A binder for this site on the chemotaxis histidine kinase CheA, from Rhodobacterales, faces a mixed surface: helices carrying oily side chains among acidic and basic ones. Covering them sheds water, which is favorable for nonpolar groups but costly for charges left without a partner.

The target sequence is MIEHQKDLSYDDRIAQVRKRFIHTLKDRLDDVLNVVQGEPESSGGETHVRKVHRLLHDMSGNAAMLELDTIEQIVRKGVDIAEHVDTTGADLTQTQITALEAIIQDAHAAAAQLREHYSTL

The starting binder, an 89-residue miniprotein, is SRRERRERLRERMRDNPVMARVFERIDELEAFAEELGEEPPADYEPEKLDILEQAVDEGDEELYNHLARQLIPYLDRVIEKRRERRRRQ

Backbone model:
Amino acid sequence: MIEHQKDLSYDDRIAQVRKRFIHTLKDRLDDVLNVVQGEPESSGGETHVRKVHRLLHDMSGNAAMLELDTIEQIVRKGVDIAEHVDTTGADLTQTQITALEAIIQDAHAAAAQLREHYSTL
Amino acid sequence: SRRERRERLRERMRDNPVMARVFERIDELEAFAEELGEEPPADYEPEKLDILEQAVDEGDEELYNHLARQLIPYLDRVIEKRRERRRRQ
């Protein structure tokens, strides 16, 4: 048998960090959806597209760091859309808004499954 | 204060080789943003590192080194995507 690291303190600490992040996902996804749908809320010169890009990138990076591959993969699709539009200086088209909404719905579903999974731990 | 938190983390971790690798990648991404005329920190706010910073504040070296090691491949993918885009333009 390969020796497993069974340090409850270490495994618990990683699991608690993942659990905390997973519990933030609904609010993070709701925030991105609000921005995608055209309600600017921040000052500081940031465009809607820049804010969408930043919020999605933050979720994707945290998911990658915590090895939450399903969330990272779904959110990265949104990062790719927002980054492309941001670098061209354009606004989101209706087609891109619809695509982002679908991606956000997929991420919500994945987040719900993760919440259920981590509730048994 | 968000940018200030990131620079404080960099200074606190200046002798940590894993964290140094993270900050090398962040520096490269900021250089790409500056070349494009973007306002730093357009893509990277200190808040993206707050999970890491909390582990550092708690003194949990095993945890924050692990998290940093997992972040590095993500940053490498972002950098490579930006390099590929530059080559095509």

Every structure and outcome here is a model's prediction, and none comes from experiment. Each design adds mutations to the template, the best binder so far.

## Design 1

The Q70I, R77K variant and the template are predicted to bind about equally. True or false?

False; the variant is predicted to bind worse. Both mutations lie in binder helix 4. I70 meets the target's M65 and E67 as glutamine did, but cannot hydrogen-bond. K77 loses arginine's salt bridge to target E72 while staying near the like-charged R76. Binder H66 also loses its hydrogen bond to target E67. Weaker polar pairing may explain the decline.

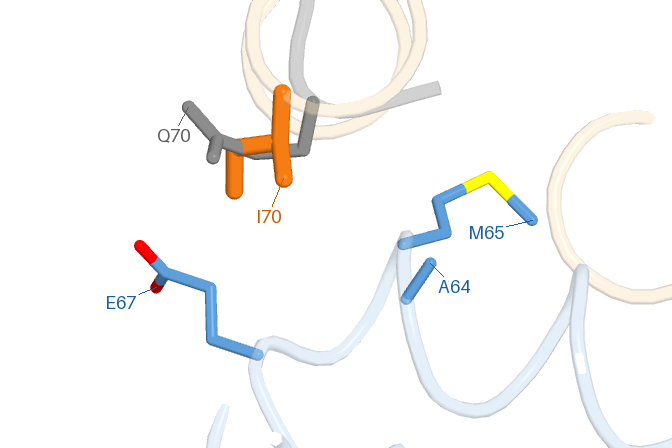
Q70I beside target A64, M65 and E67, with the old side chain gray, the new one orange and target residues blue. Throughout, dashed lines are the polar contacts of just the one model drawn; the discussion ignores those that don't recur across predictions.

## Design 2

Suppose D60N and R85H are introduced. What happens to predicted binding?

It weakens sharply, and the model finds no reliable placement for the binder. Loop residue D60 forms a salt bridge with target R13, which neutral asparagine cannot preserve. R85, in helix 4, only grazes target T87. The lost charge is the likelier cause, though it is not tested alone.

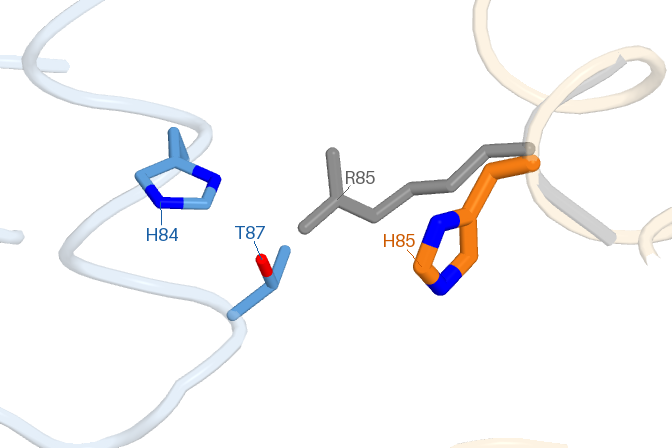
R85H near target H84 and T87, with the variant overlaid on the template's pose.

## Design 3

Is L67N with L71Q an upgrade?

No, a large predicted downgrade. These helix 4 leucines both rest against target M65, and with amides in their place the complex becomes uncertain. A methionine side chain offers little to satisfy polar groups, so it probably needs nonpolar neighbors.

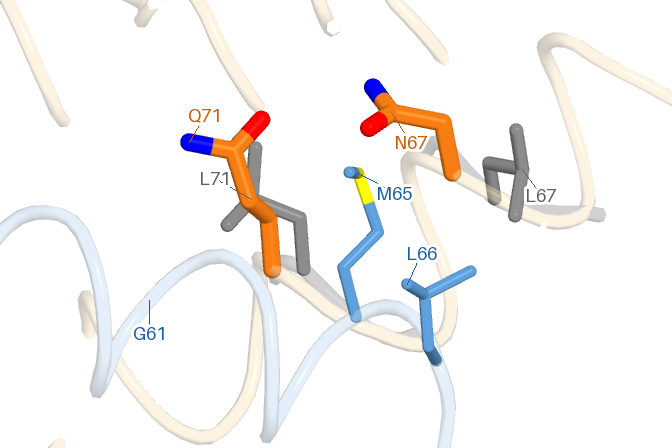
L67N and L71Q near target G61, M65 and L66, overlaid on the template's pose.

## Design 4

True or false: L67I with K81R leaves predicted binding about the same?

False; it falls steeply, with no dependable docking. In the template, L67 touches target M65, while K81, farther along helix 4, pairs with target D80 and E83. Both mutations preserve chemical class, so shape may matter: isoleucine branches closer to the backbone, and arginine is bulkier than lysine. Either could be responsible.

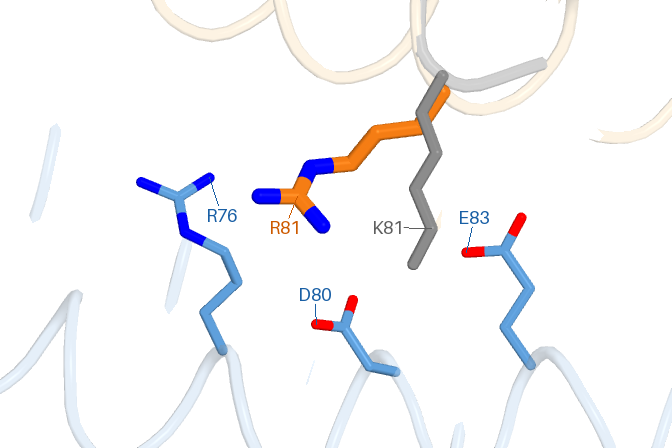
K81R near target R76, D80 and E83, overlaid on the template's pose.

## Design 5

What would D60A and L63M do to binding?

It is predicted to weaken greatly, leaving the binder's position unresolved. Alanine removes the charge that pairs with target R13, and flexible methionine replaces the helix 4 leucine lying against target I14. As with D60N, losing the acid accompanies a steep fall, although a second mutation again clouds the cause.

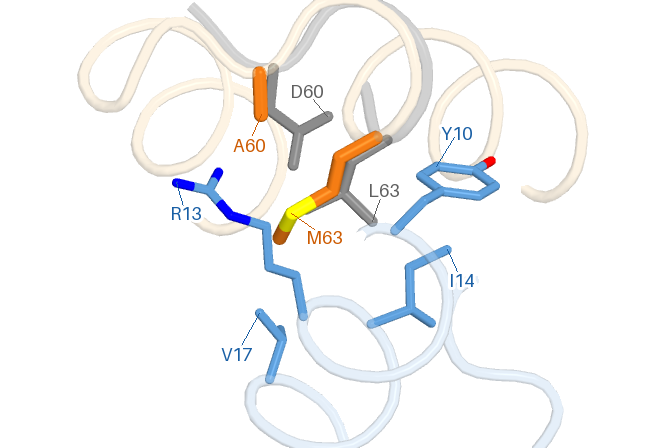
D60A and L63M near target Y10, R13, I14 and V17.

## Design 6

Does K48Q with L67R make an upgrade?

No, the prediction is a severe downgrade, without a trustworthy pose. K48, in helix 3, only brushes target H57, D58 and N62. L67 sits against target M65, where arginine would push a charge into a nonpolar contact, plausibly the more disruptive change.

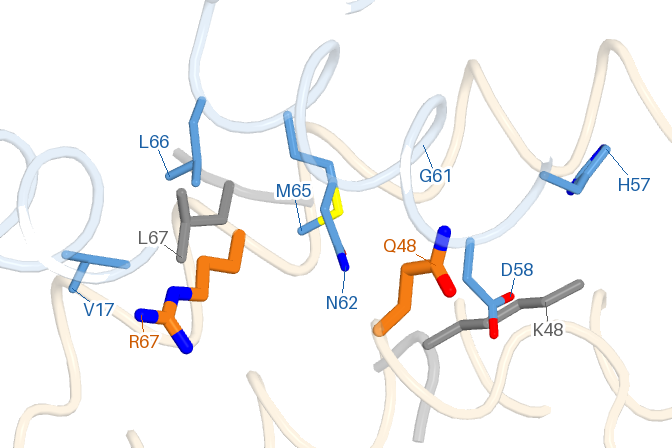
K48Q and L67R near target D58, N62, M65 and L66.

## Design 7

The P41L variant and the template should bind about equally. True or false?

False; the variant is predicted to bind better and becomes the template. Neither proline nor leucine at this loop position keeps steady contact with the target. Elsewhere, binder K48 gains a salt bridge to target D58, and binder V78 reaches target H57. Removing proline's backbone constraint may let the binder settle differently, but that is an inference.

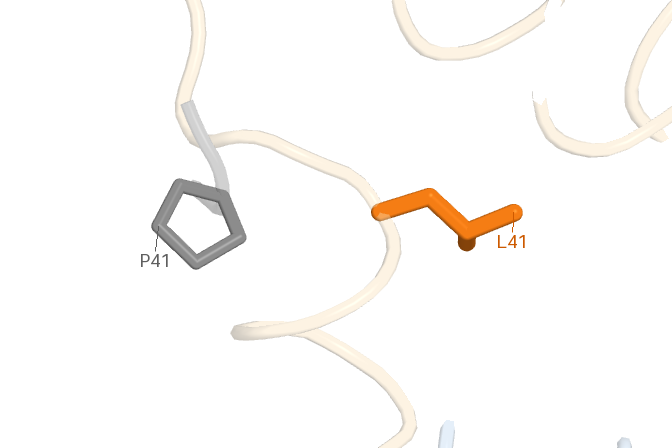
P41L, with the old binder overlaid on the new pose and no target residue close enough to draw.

## Design 8

Suppose the template takes on E62M and L63Y. How does binding respond?

It is expected to drop sharply, and no convincing complex emerges. In helix 4, E62 touches target Y10 and forms a salt bridge with R13, while L63 contacts target I14. Methionine gives up the charge, and tyrosine's broad ring may crowd the space that leucine fills.

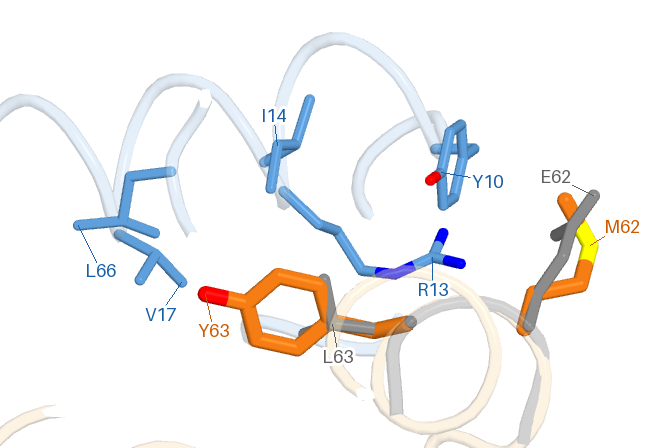
E62M and L63Y near target Y10, R13, I14 and V17, overlaid on the template's pose.

## Design 9

Is E47P with L63K an upgrade?

No, a major predicted downgrade, with the docking left in doubt. E47, in helix 3, forms a salt bridge with target R28 but lies near the like-charged D58. Proline removes that charge and can distort a helix, while K63 would bring a charge against the target's oily I14. Their effects cannot be separated.

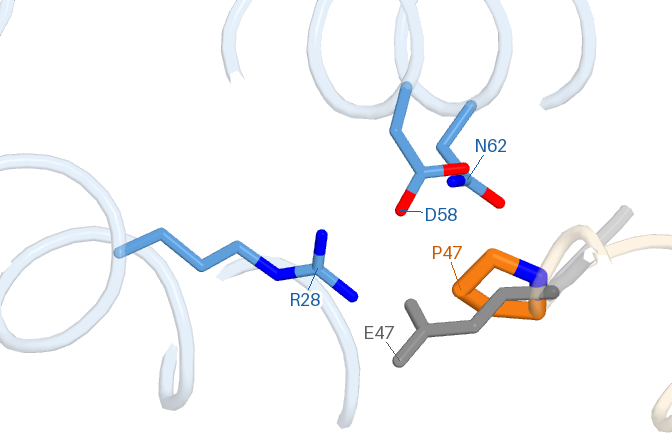
E47P near target R28, D58 and N62, overlaid on the template's pose.

## Design 10

True or false: E47S with Y74W is predicted to bind about as well as the template?

False; it is predicted to bind better, and both mutations are kept. S47 gives up the bridge to target R28 but hydrogen-bonds to D58 and N62, replacing a repulsion with a polar match. In helix 4, W74 covers the same target residues as tyrosine, H57, S60, G61 and A64, and hydrogen-bonds to S60 instead of H57. Those last three residues are small, probably leaving room for the larger ring. Either mutation, or both, may supply the gain.

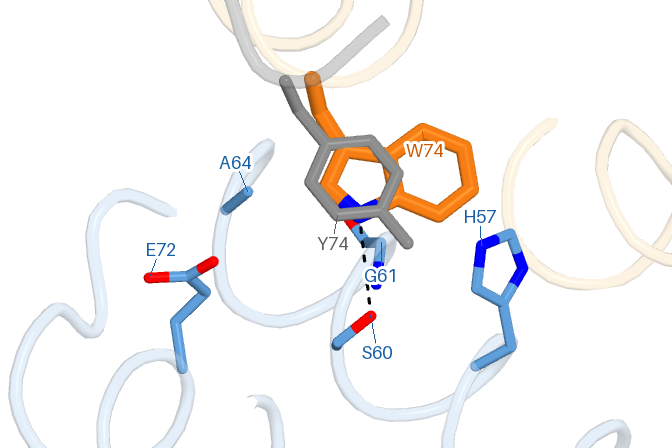
Y74W against target H57, S60, G61 and A64.

## Design 11

If L71Y and V78L are introduced, what happens to binding?

It is predicted to weaken greatly. Both helix 4 positions keep their target partners, M65 for Y71 and H57 for L78. Binder Y44 gains contact with H57, but W74 loses its hydrogen bond to target S60. Larger side chains on either side may displace the tryptophan, though the contacts hardly explain so large a drop.

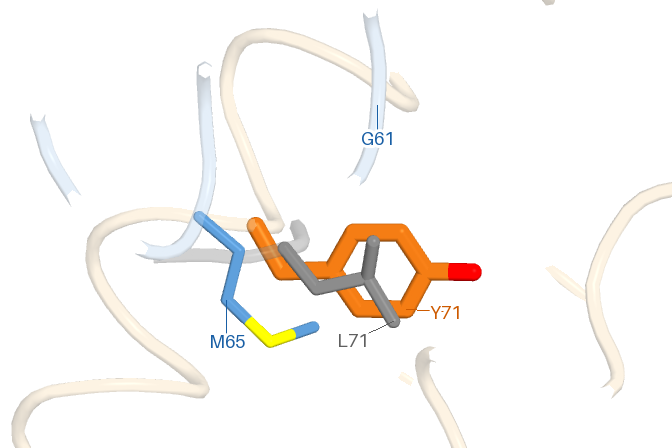
L71Y beside target G61 and M65.

## Design 12

Is I51M with Q54E an upgrade?

Yes, a predicted upgrade, and this pair joins the template. In helix 3, I51 touches only target M65, whereas the longer M51 also reaches N62 and L66. Q54 scarcely meets target R20, but E54 forms a salt bridge with it. Wider packing and charge pairing could both contribute. The gain comes despite binder K81 losing its bridges to target D80 and E83.

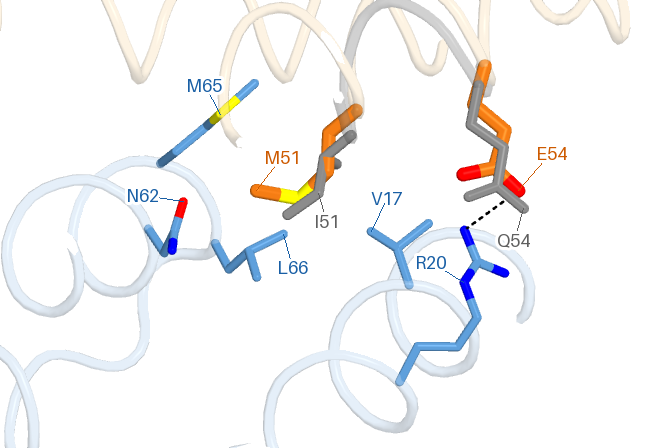
I51M and Q54E near target V17, R20, N62, M65 and L66.

## Design 13

The K48Q, V78L variant should match the template's binding. True or false?

False; it is predicted to bind worse. Q48 still lies along target G61, N62 and M65, but trades lysine's salt bridge to D58 for hydrogen bonds to D58 and N62. L78 keeps contact with target H57, while binder E45 loses its hold on H57 and D58. Binder K81 regains its bridges, yet these do not compensate. The lost charge or the added bulk could be at fault.

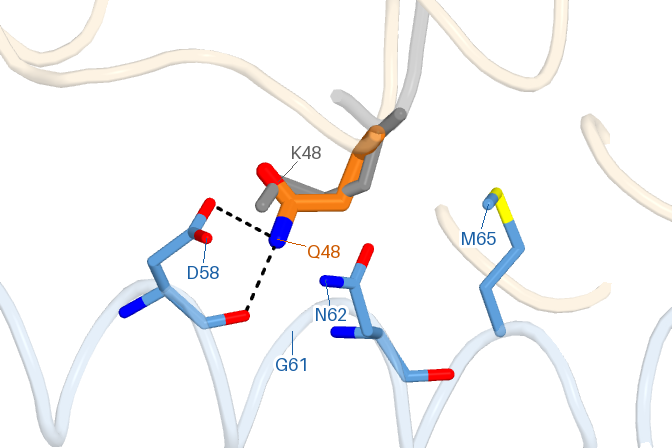
K48Q beside target D58, G61, N62 and M65.

## Design 14

Suppose L71Y is introduced alone. What happens to binding?

The model expects it to weaken. Y71 still touches target M65, and binder Y44 gains contacts with target R50 and H53, but W74 again loses its hydrogen bond to target S60. Tyrosine alone is enough to cause that loss, suggesting that leucine better fits the space beside the tryptophan.

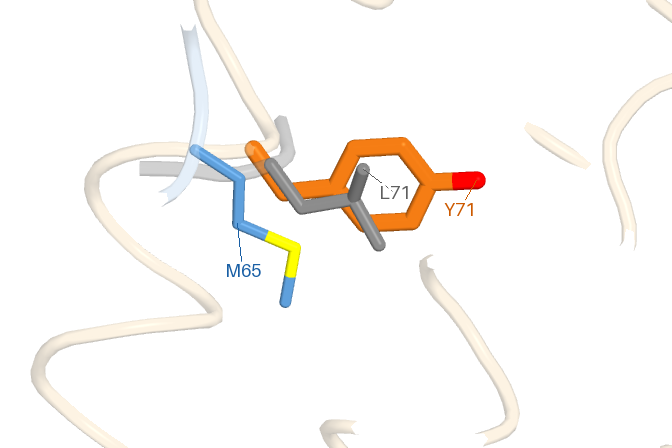
L71Y beside target M65.

## Design 15

Is H66S an upgrade?

No, a predicted downgrade. H66, in helix 4, hydrogen-bonds to both Y10 and E67 of the target. Serine keeps the bond and contact with Y10 but loses E67, probably because it is too short to span them.

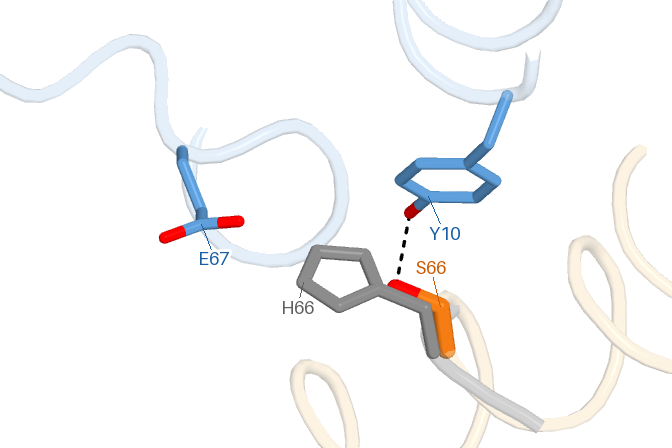
H66S near target Y10 and E67.

## Design 16

True or false: R2Y leaves predicted binding about the same?

False; the variant is predicted to bind worse. Neither residue at this helix 1 position steadily touches the target. Binder E45 loses contact with target H57, and L52 with target M65, while binder K81 and R85 gain contacts with target D80 and T87. Why a distant mutation causes these shifts is unclear.

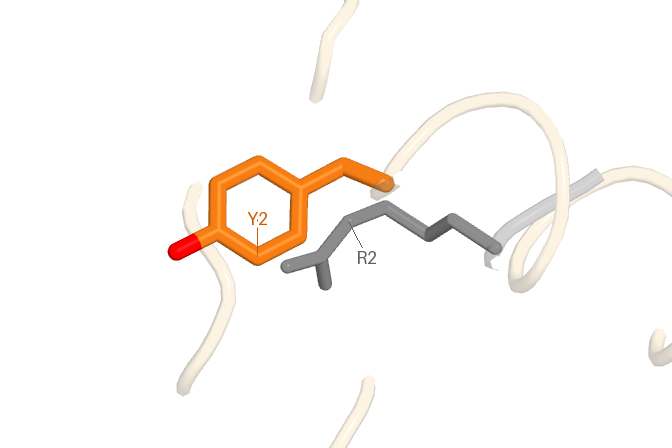
R2Y, with no target residue close enough to draw.

## What the target wants

The best design is design 12, carrying P41L, E47S, I51M, Q54E and Y74W. It has a confidently modelled interface and is predicted to bind far better than the start.

Its sequence is SRRERRERLRERMRDNPVMARVFERIDELEAFAEELGEEPLADYEPSKLDMLEEAVDEGDEELYNHLARQLIPWLDRVIEKRRERRRRQ

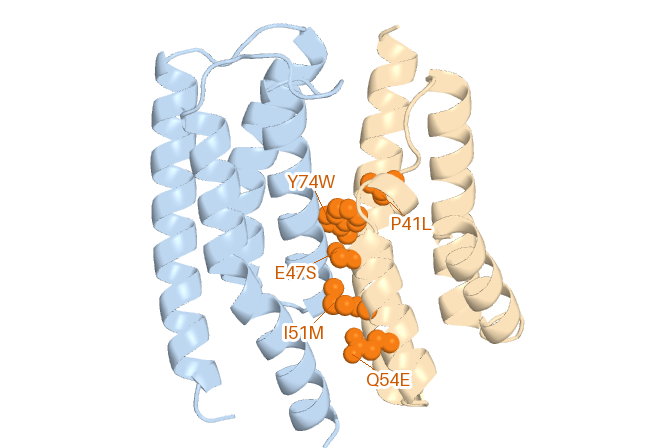
The final complex, with the target pale blue, the binder pale orange and the changed side chains as orange spheres.

The predictions favor a nonpolar center: binder M51, L52, L67 and L71 around target M65, and L63 against target I14 and V17. They also favor a broad aromatic at binder position 74, over the target's S60, G61 and A64, flanked by the compact V78. Leucine is preferred to proline at binder loop position 41, apparently for indirect reasons.

Around that center, the favored designs match polar partners. Binder acids D60 and E62 meet target R13, and E54 meets target R20. Binder K48 and the small, neutral S47 engage target D58, while binder H66 links target Y10 and E67.

Because many mutations come in pairs, several individual preferences remain tentative. Overall, the predictions argue against polar, charged or reshaped replacements for binder leucines 63, 67 and 71, against removing the acids facing target R13, and against shortening binder H66.